Scientist: The target is a thioesterase domain-containing protein.

Target sequence: MSSPKFSQAAEQLMQLRGLGPLAEKMGIQILELSAERAVATMPVEGNTQPLGVLHGGAHVVLGESLGSFAANVWAHPDKFAVGIEVNASHSKSVTSGTVTAVCTALNLGKTLATHEIVISDESGRRLSTVRITNFLKEKKS

Starting minibinder: SAEERNEMMIAMLKKLIELVEDEDSPKRLFDDKEEFKRDMKAALAEKKEDEGEMGEEGRELLDEFEEKLREYIREN

Predicted complex (target, then binder):
């Protein structure tokens, strides 16, 4: 049985929250979302630093956004995720086109979730690796 | 891999210790001290369930996390 691109919890969360204004401003589109795996795209245009390459900070926003959505899918419905640490290693640059972020879970626990996001260009070259740790908090009744 | 799982456990424990030790930044993500204490106790309990899968560094960090959390609870 194949897995849907969006898990049931992911569909519920996207209906409740959407992407948020920063991700929307940056042109981020989520293509797949589950607790263990997520995929998103982001255009280079509009997200460049002054010399015309994709901003290193844009990689971080993309990775943190995608990882936070995946962690919230894991936590739903009883908990929600708060980011407590994000880091990135930028290895290559890109000046045009669309980048693709692939998020995979490194750990899905009761209190902590850790995801890794690999961001690649259209040729499949790895541009950046982002890791995010979320603490999973109980929702207040 | 076992090595990757061990490195991840070490990183998580170090972050938990930082949350307890840092007076300002990480705790602003929690509504109040009672919620923070509850959540850190839950994290400690979960990591204790994983203790058998830890190497020596991980177990030392787990002991440190427990000690720091006890101190925080005593003072707050």
């Amino acid at each position: 049985m194949s897995s849907p691109k969006f898990s049931q919890a992911a569909e519920q969360l996207m209906q409740l929250r959407g992407l948020g204004p920063l991700a929307e401003k940056m042109g981020i589109q989520i293509l797949e979302l589950s607790a263990e795996r997520a995929v998103a795209t982001m255009p280079v245009e509009g997200n460049t630093q002054p010399l015309g390459v994709l901003h290193g900070g844009a990689h971080v926003v993309l990775g943190e956004s995608l990882g936070s959505f995946a962690a919230n899918v894991w936590a739903h419905p009883d908990k929600f995720a708060v980011g407590i640490e994000v880091n990135a290693s930028h290895s290559k640059s890109v000046t045009s086109g669309t980048v693709t972020a692939v998020c995979t879970a490194l750990n899905l626990g009761k209190t902590l979730a850790t995801h890794e996001i690999v961001i690649s260009d259209e040729s499949g070259r790895r541009l950046s690796t982002v890791r995010i740790t979320n603490f999973l908090k109980e929702k207040k009744s | 891999s076992a090595e990757e799982r061990n490195e991840m456990m070490i990183a998580m424990l170090k972050k938990l210790i930082e949350l307890v030790e840092d007076e300002d930044s990480p705790k602003r993500l929690f509504d109040d001290k009672e919620e923070f204490k509850r959540d850190m106790k839950a994290a400690l309990a979960e990591k204790k369930e994983d203790e058998g899968e830890m190497g020596e560094e991980g177990r030392e960090l787990l002991d440190e996390f427990e000690e720091k959390l006890r101190e925080y609870i005593r003072e707050n």

All structures and binding outcomes here are computed predictions, not measurements.

What does p.Leu19Phe/p.Glu46Ala do to the binder?

Colleague: It ranks far worse than the starting design. Leu19, in helix 1, only grazed target Ile84, while Glu46, in helix 2, lay against target Gly109 and Lys110 and hydrogen-bonded to the Lys110 and Thr111 backbone and the Thr111 side chain. Alanine cannot make those bonds, but the mutant has no reliable docking, and either mutation could be responsible.

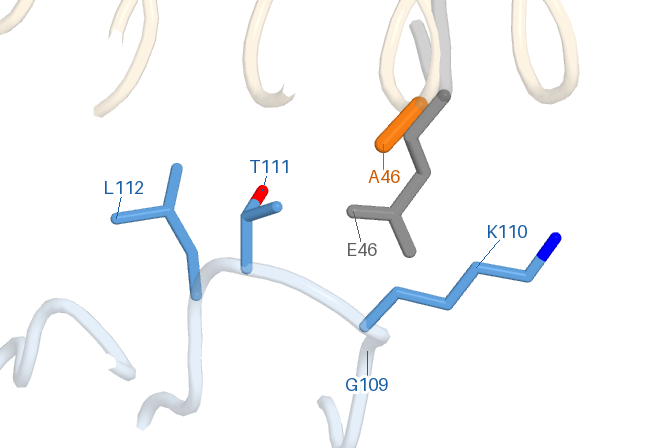
The p.Glu46Ala site beside target Gly109, Lys110, Thr111 and Leu112, with the old side chain gray, the new one orange and target residues blue. These views use one predicted model apiece and draw its polar contacts as dashes; some don't hold up in repeat predictions, and the text doesn't count them.

Scientist: What about p.Glu35Asp, in helix 2?

Colleague: That is predicted to be harmless, though no improvement. The shorter acid loses its salt bridge to target Lys137 and only brushes target Lys140, and binder Leu29 loses its backbone hydrogen bond to Lys137. Binder Asp39 now pairs with Lys137, which may compensate.

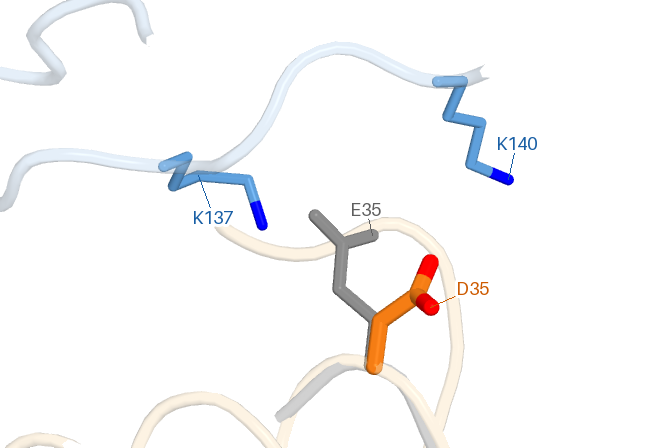
The p.Glu35Asp site with target Lys137 and Lys140.

Scientist: And p.Asp31Tyr/p.Glu46Gln?

Colleague: The pair ranks far worse. Tyrosine cannot keep the salt bridge from the binder's loop to target Lys140, and glutamine removes the charge facing target Lys110 and Thr111. No dependable complex emerges, and the two effects cannot be separated.

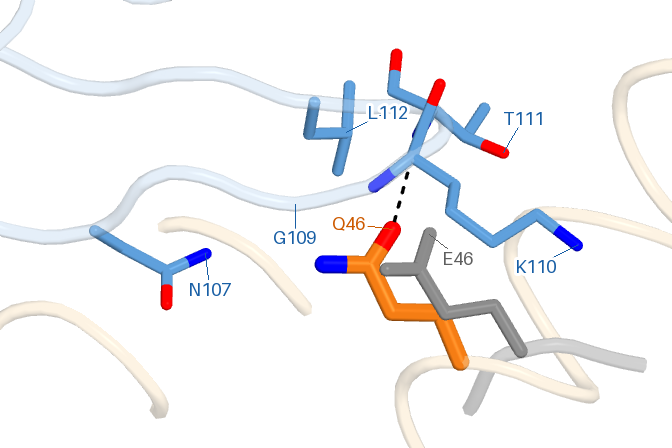
The p.Glu46Gln site with target Asn107, Gly109, Lys110, Thr111 and Leu112.

Scientist: How does p.Met8Ser/p.Glu35Gln fare?

Colleague: Its rank hardly changes. In helix 1, Ser8 keeps methionine's contact with target Leu106, gives up Asn107 and hydrogen-bonds to Thr114. Gln35 cannot form a salt bridge with target Lys137. Elsewhere, binder Glu7 gains one with target Arg131 and binder Glu49 loses one with target Lys110, so gains and losses may cancel.

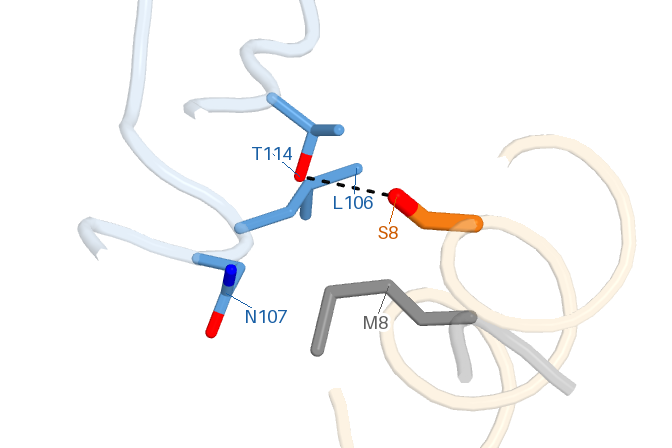
The p.Met8Ser site with target Leu106, Asn107 and Thr114.

Scientist: What happens with p.Glu49Gly, in helix 2?

Colleague: It is predicted to be harmless. The salt bridge to target Lys110 disappears with nothing in its place, suggesting that it contributes little.

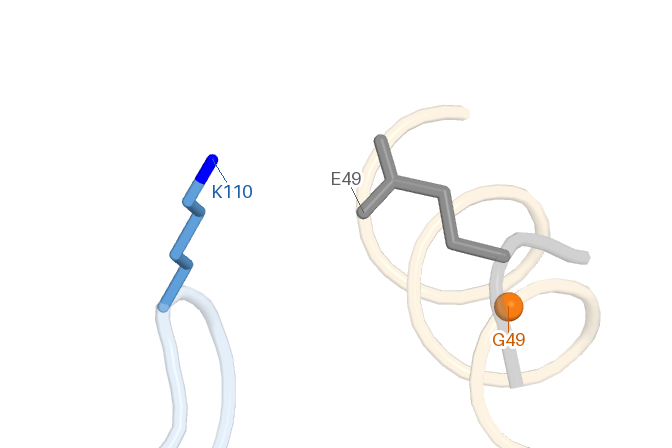
The p.Glu49Gly site with target Lys110.

Scientist: And p.Ala43Leu, in the same helix?

Colleague: This mutant ranks far worse. Ala43 nestles against target Thr111 and Phe135, and with leucine the binder finds no convincing placement. There is probably too little room.

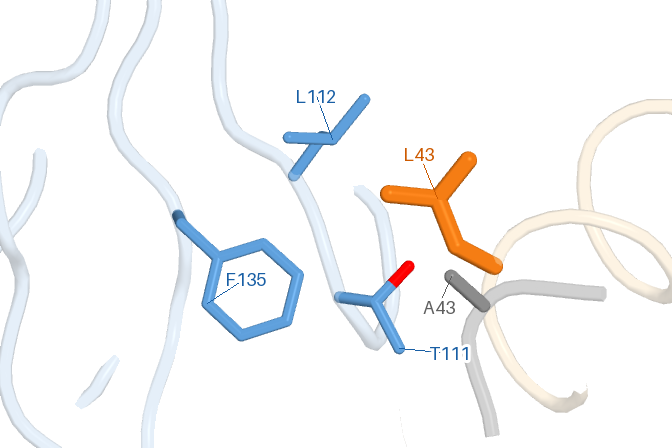
The p.Ala43Leu site with target Thr111, Leu112 and Phe135.

Scientist: What does p.Asp31Glu do in the loop?

Colleague: The ranking stays about level. The longer acid loses the salt bridge to target Lys140 and only skims it and Lys137, while binder Leu29 gains contact with target Val82. That bridge also looks dispensable.

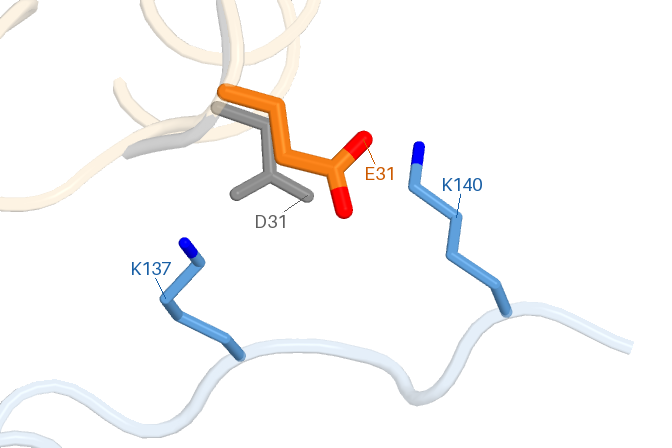
The p.Asp31Glu site with target Lys137 and Lys140.

Scientist: How about p.Ala43Tyr?

Colleague: It is predicted to be very harmful. A large ring replaces the methyl group facing target Thr111 and Phe135, and the docking becomes uncertain, again suggesting crowding.

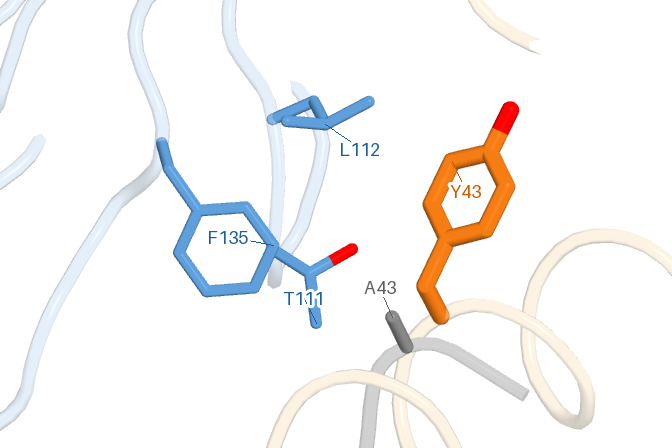
The p.Ala43Tyr site with target Thr111, Leu112 and Phe135.

Scientist: And p.Leu16Ile, in helix 1?

Colleague: Far worse, by the ranking. Leu16 rests on target Leu112 and Phe135, and the mutant gives no trustworthy complex. Isoleucine is similarly hydrophobic but branches nearer the backbone, which may spoil the fit or the helix.

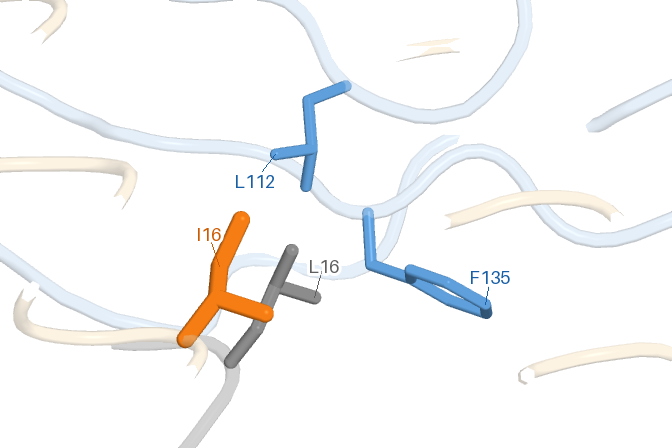
The p.Leu16Ile site with target Leu112 and Phe135.

Scientist: What comes of p.Ala43Met?

Colleague: It ranks far worse, with no well-defined binding mode. Even a flexible side chain seems unable to fit against target Thr111 and Phe135, so size is the likely problem for all three replacements.

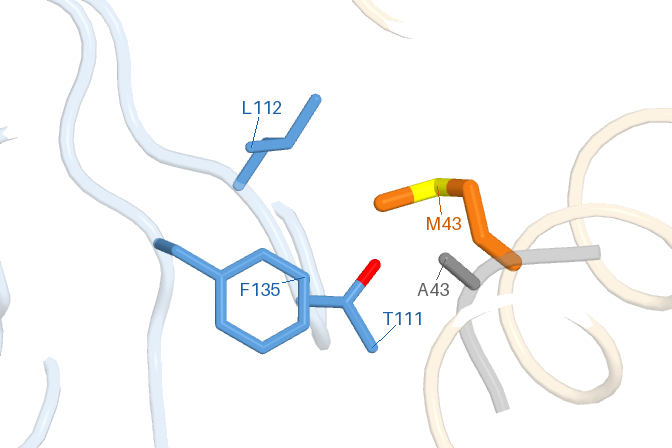
The p.Ala43Met site with target Thr111, Leu112 and Phe135.

Scientist: And p.Glu46Ser?

Colleague: That is predicted to be strongly harmful, and the binder no longer docks reliably. Serine can hydrogen-bond, but it is short and neutral, and probably cannot replace glutamate's hold on the target's Lys110–Thr111 loop.

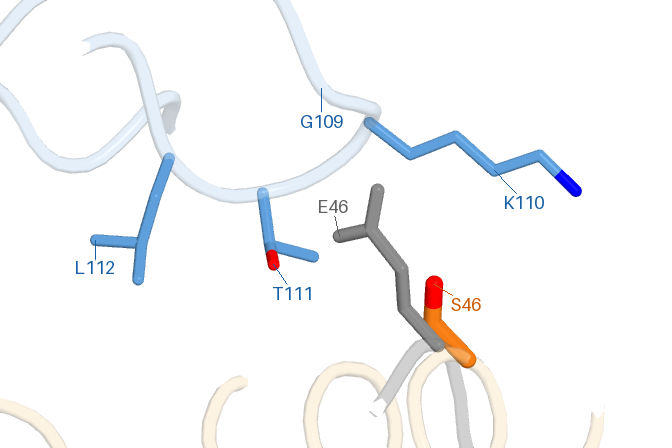
The p.Glu46Ser site with target Gly109, Lys110, Thr111 and Leu112.

Scientist: What about p.Glu46Asp?

Colleague: It ranks better and becomes the best design so far. Asp46 gives up target Gly109 and the bond to the Lys110 backbone, but still touches Lys110 and hydrogen-bonds to both the backbone and side chain of Thr111. Alanine, glutamine and serine all lack the carboxylate, which suggests that it matters. The contacts don't explain why the shorter acid is preferred.

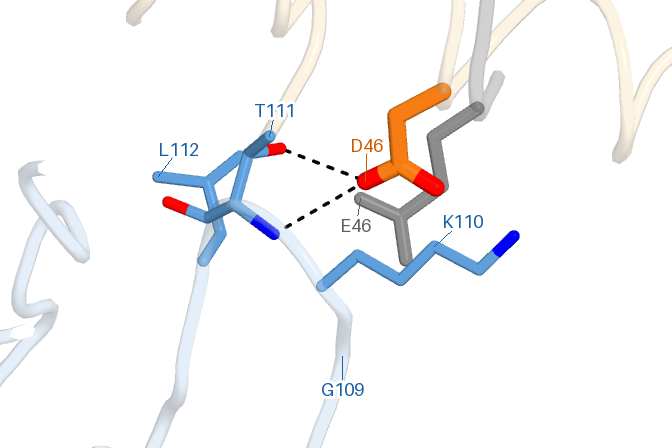
The p.Glu46Asp site with target Gly109, Lys110, Thr111 and Leu112.

Scientist: With Asp46 kept, what does p.Met12Val do in helix 1?

Colleague: It is predicted to be harmless, without helping. Valine keeps methionine's contact with target Leu112 but not Asn107, and binder Leu16 loses target Phe135. New contacts from binder Glu7 and Met8 to target Arg131 may offset this.

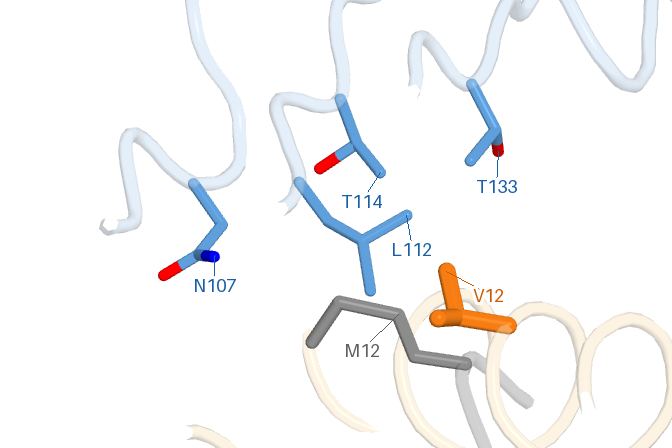
The p.Met12Val site with target Asn107, Leu112, Thr114 and Thr133.

Scientist: And p.Met12Gln?

Colleague: This one is predicted to be helpful and is carried forward. Gln12 still touches target Leu112, and its amide hydrogen-bonds to target Asn107 and Thr114, polar partners that methionine and valine serve poorly. Binder Lys15 also gains a hydrogen bond to the backbone of target Ile84. Those bonds plausibly explain the gain.

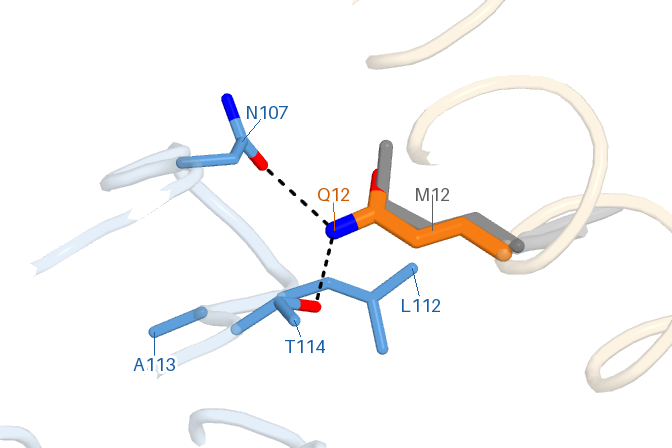
The p.Met12Gln site with target Asn107, Leu112, Ala113 and Thr114.

Scientist: How does p.Ala42Glu do, in helix 2?

Colleague: It ranks about level with the best design so far and is not kept. Alanine only grazed target Thr111. Glutamate leans on it and forms a salt bridge with target Lys79, but also approaches target Glu138, so repulsion may cancel attraction.

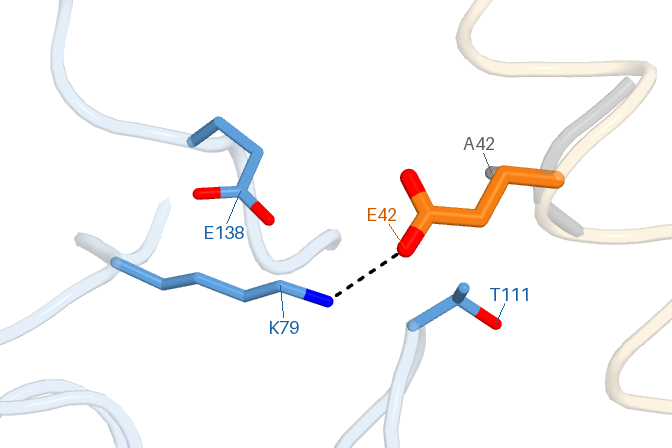
The p.Ala42Glu site with target Lys79, Thr111 and Glu138.

Scientist: And p.Leu29Met/p.Lys47Val?

Colleague: Together they rank far worse. In the loop, Met29 keeps the backbone bond to target Lys137 and spreads over target Val82, Gly83 and Ile84. In helix 2, Val47 loses lysine's faint contact with target Leu112. The hydrogen bonds from binder Gln12 to target Asn107 and from binder Lys15 to target Ile84 also vanish. That may be the cost, though neither mutation can be singled out.

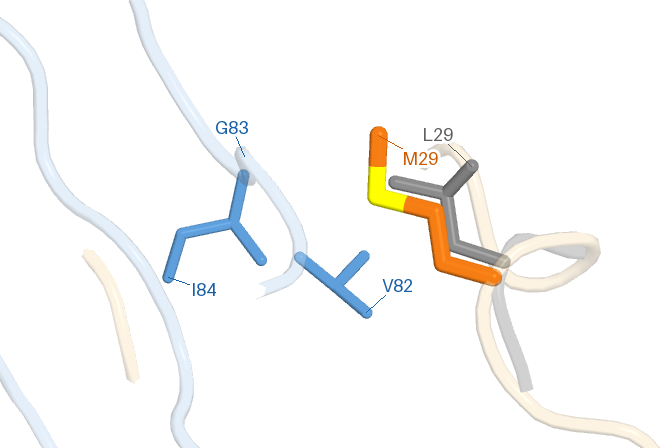
The p.Leu29Met site with target Val82, Gly83 and Ile84.

Scientist: What about p.Phe30Trp, also in the loop?

Colleague: It ranks better, giving a new best design so far. Tryptophan touches target Phe135 and Lys137 as phenylalanine did, and binder Leu19 now settles against target Ile84. The broader ring may cover this largely hydrophobic patch more fully.

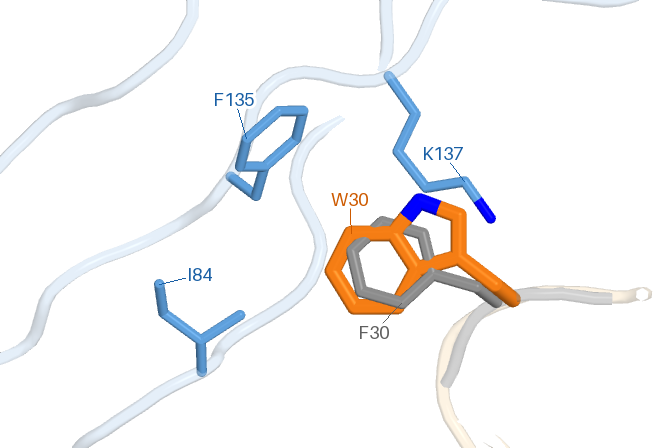
The p.Phe30Trp site with target Ile84, Phe135 and Lys137.

Scientist: And p.Leu29Phe/p.Glu56Pro?

Colleague: The combination is predicted to be helpful, and both mutations are kept. Position 29 moves from target Ile84 to Val82, retaining its backbone bond to Lys137. Binder Trp30 trades Lys137 for Ile84, and binder Glu4 gains a salt bridge to target Arg131. Position 56, in helix 3, has no lasting target contact before or after. Better aromatic packing is plausible, but proline could contribute through the fold.

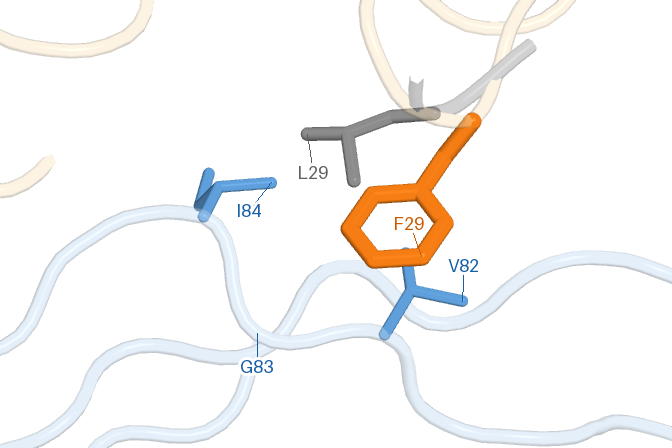
The p.Leu29Phe site with target Val82, Gly83 and Ile84.

Scientist: What does p.Glu4Tyr do, in helix 1?

Colleague: It ranks worse. Glu4 paired with target Arg131 despite lying near target Glu116, whereas tyrosine engages neither. Binder Asp39 also loses its salt bridge to target Lys137, while binder Asp31 regains target Lys140. The acid at position 4 seems worth the nearby repulsion.

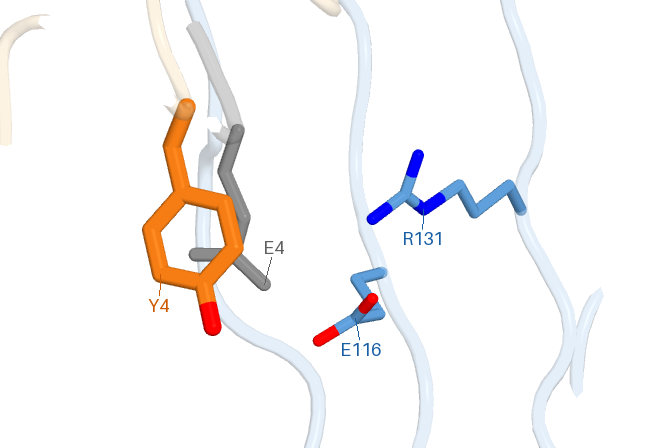
The p.Glu4Tyr site with target Glu116 and Arg131.

Scientist: Which design is best overall?

Colleague: The one carrying p.Met12Gln/p.Leu29Phe/p.Phe30Trp/p.Glu46Asp/p.Glu56Pro. It ranks far better than the start, and its interface is predicted with confidence.

Final sequence: SAEERNEMMIAQLKKLIELVEDEDSPKRFWDDKEEFKRDMKAALADKKEDEGEMGPEGRELLDEFEEKLREYIREN

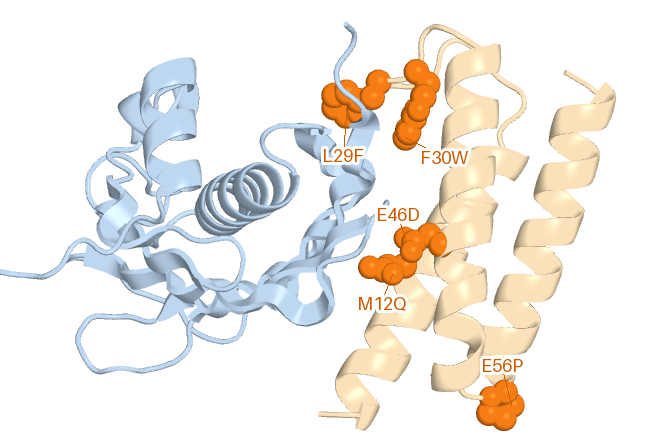
The whole final complex, with the target pale blue, the binder pale orange and side chains that differ from the start as orange spheres.

Scientist: So what does this target want from a binder?

Colleague: The predictions favor hydrophobic cover for the target's strand residues Val82, Ile84, Leu112 and Phe135, supplied by binder Leu16, Met40, Trp30 and Phe29, the last tested only alongside Pro56. Position 43 should stay as small as alanine. Around that core, they favor an acid at 46, preferably aspartate, bonding to target Thr111, and glutamine at 12, bonding to target Asn107 and Thr114. Glutamate at 4, facing target Arg131, also appears useful, while the salt bridges from binder positions 31, 35 and 49 each look expendable. The predictions argue against bulk at 43, isoleucine at 16 and losing the carboxylate at 46.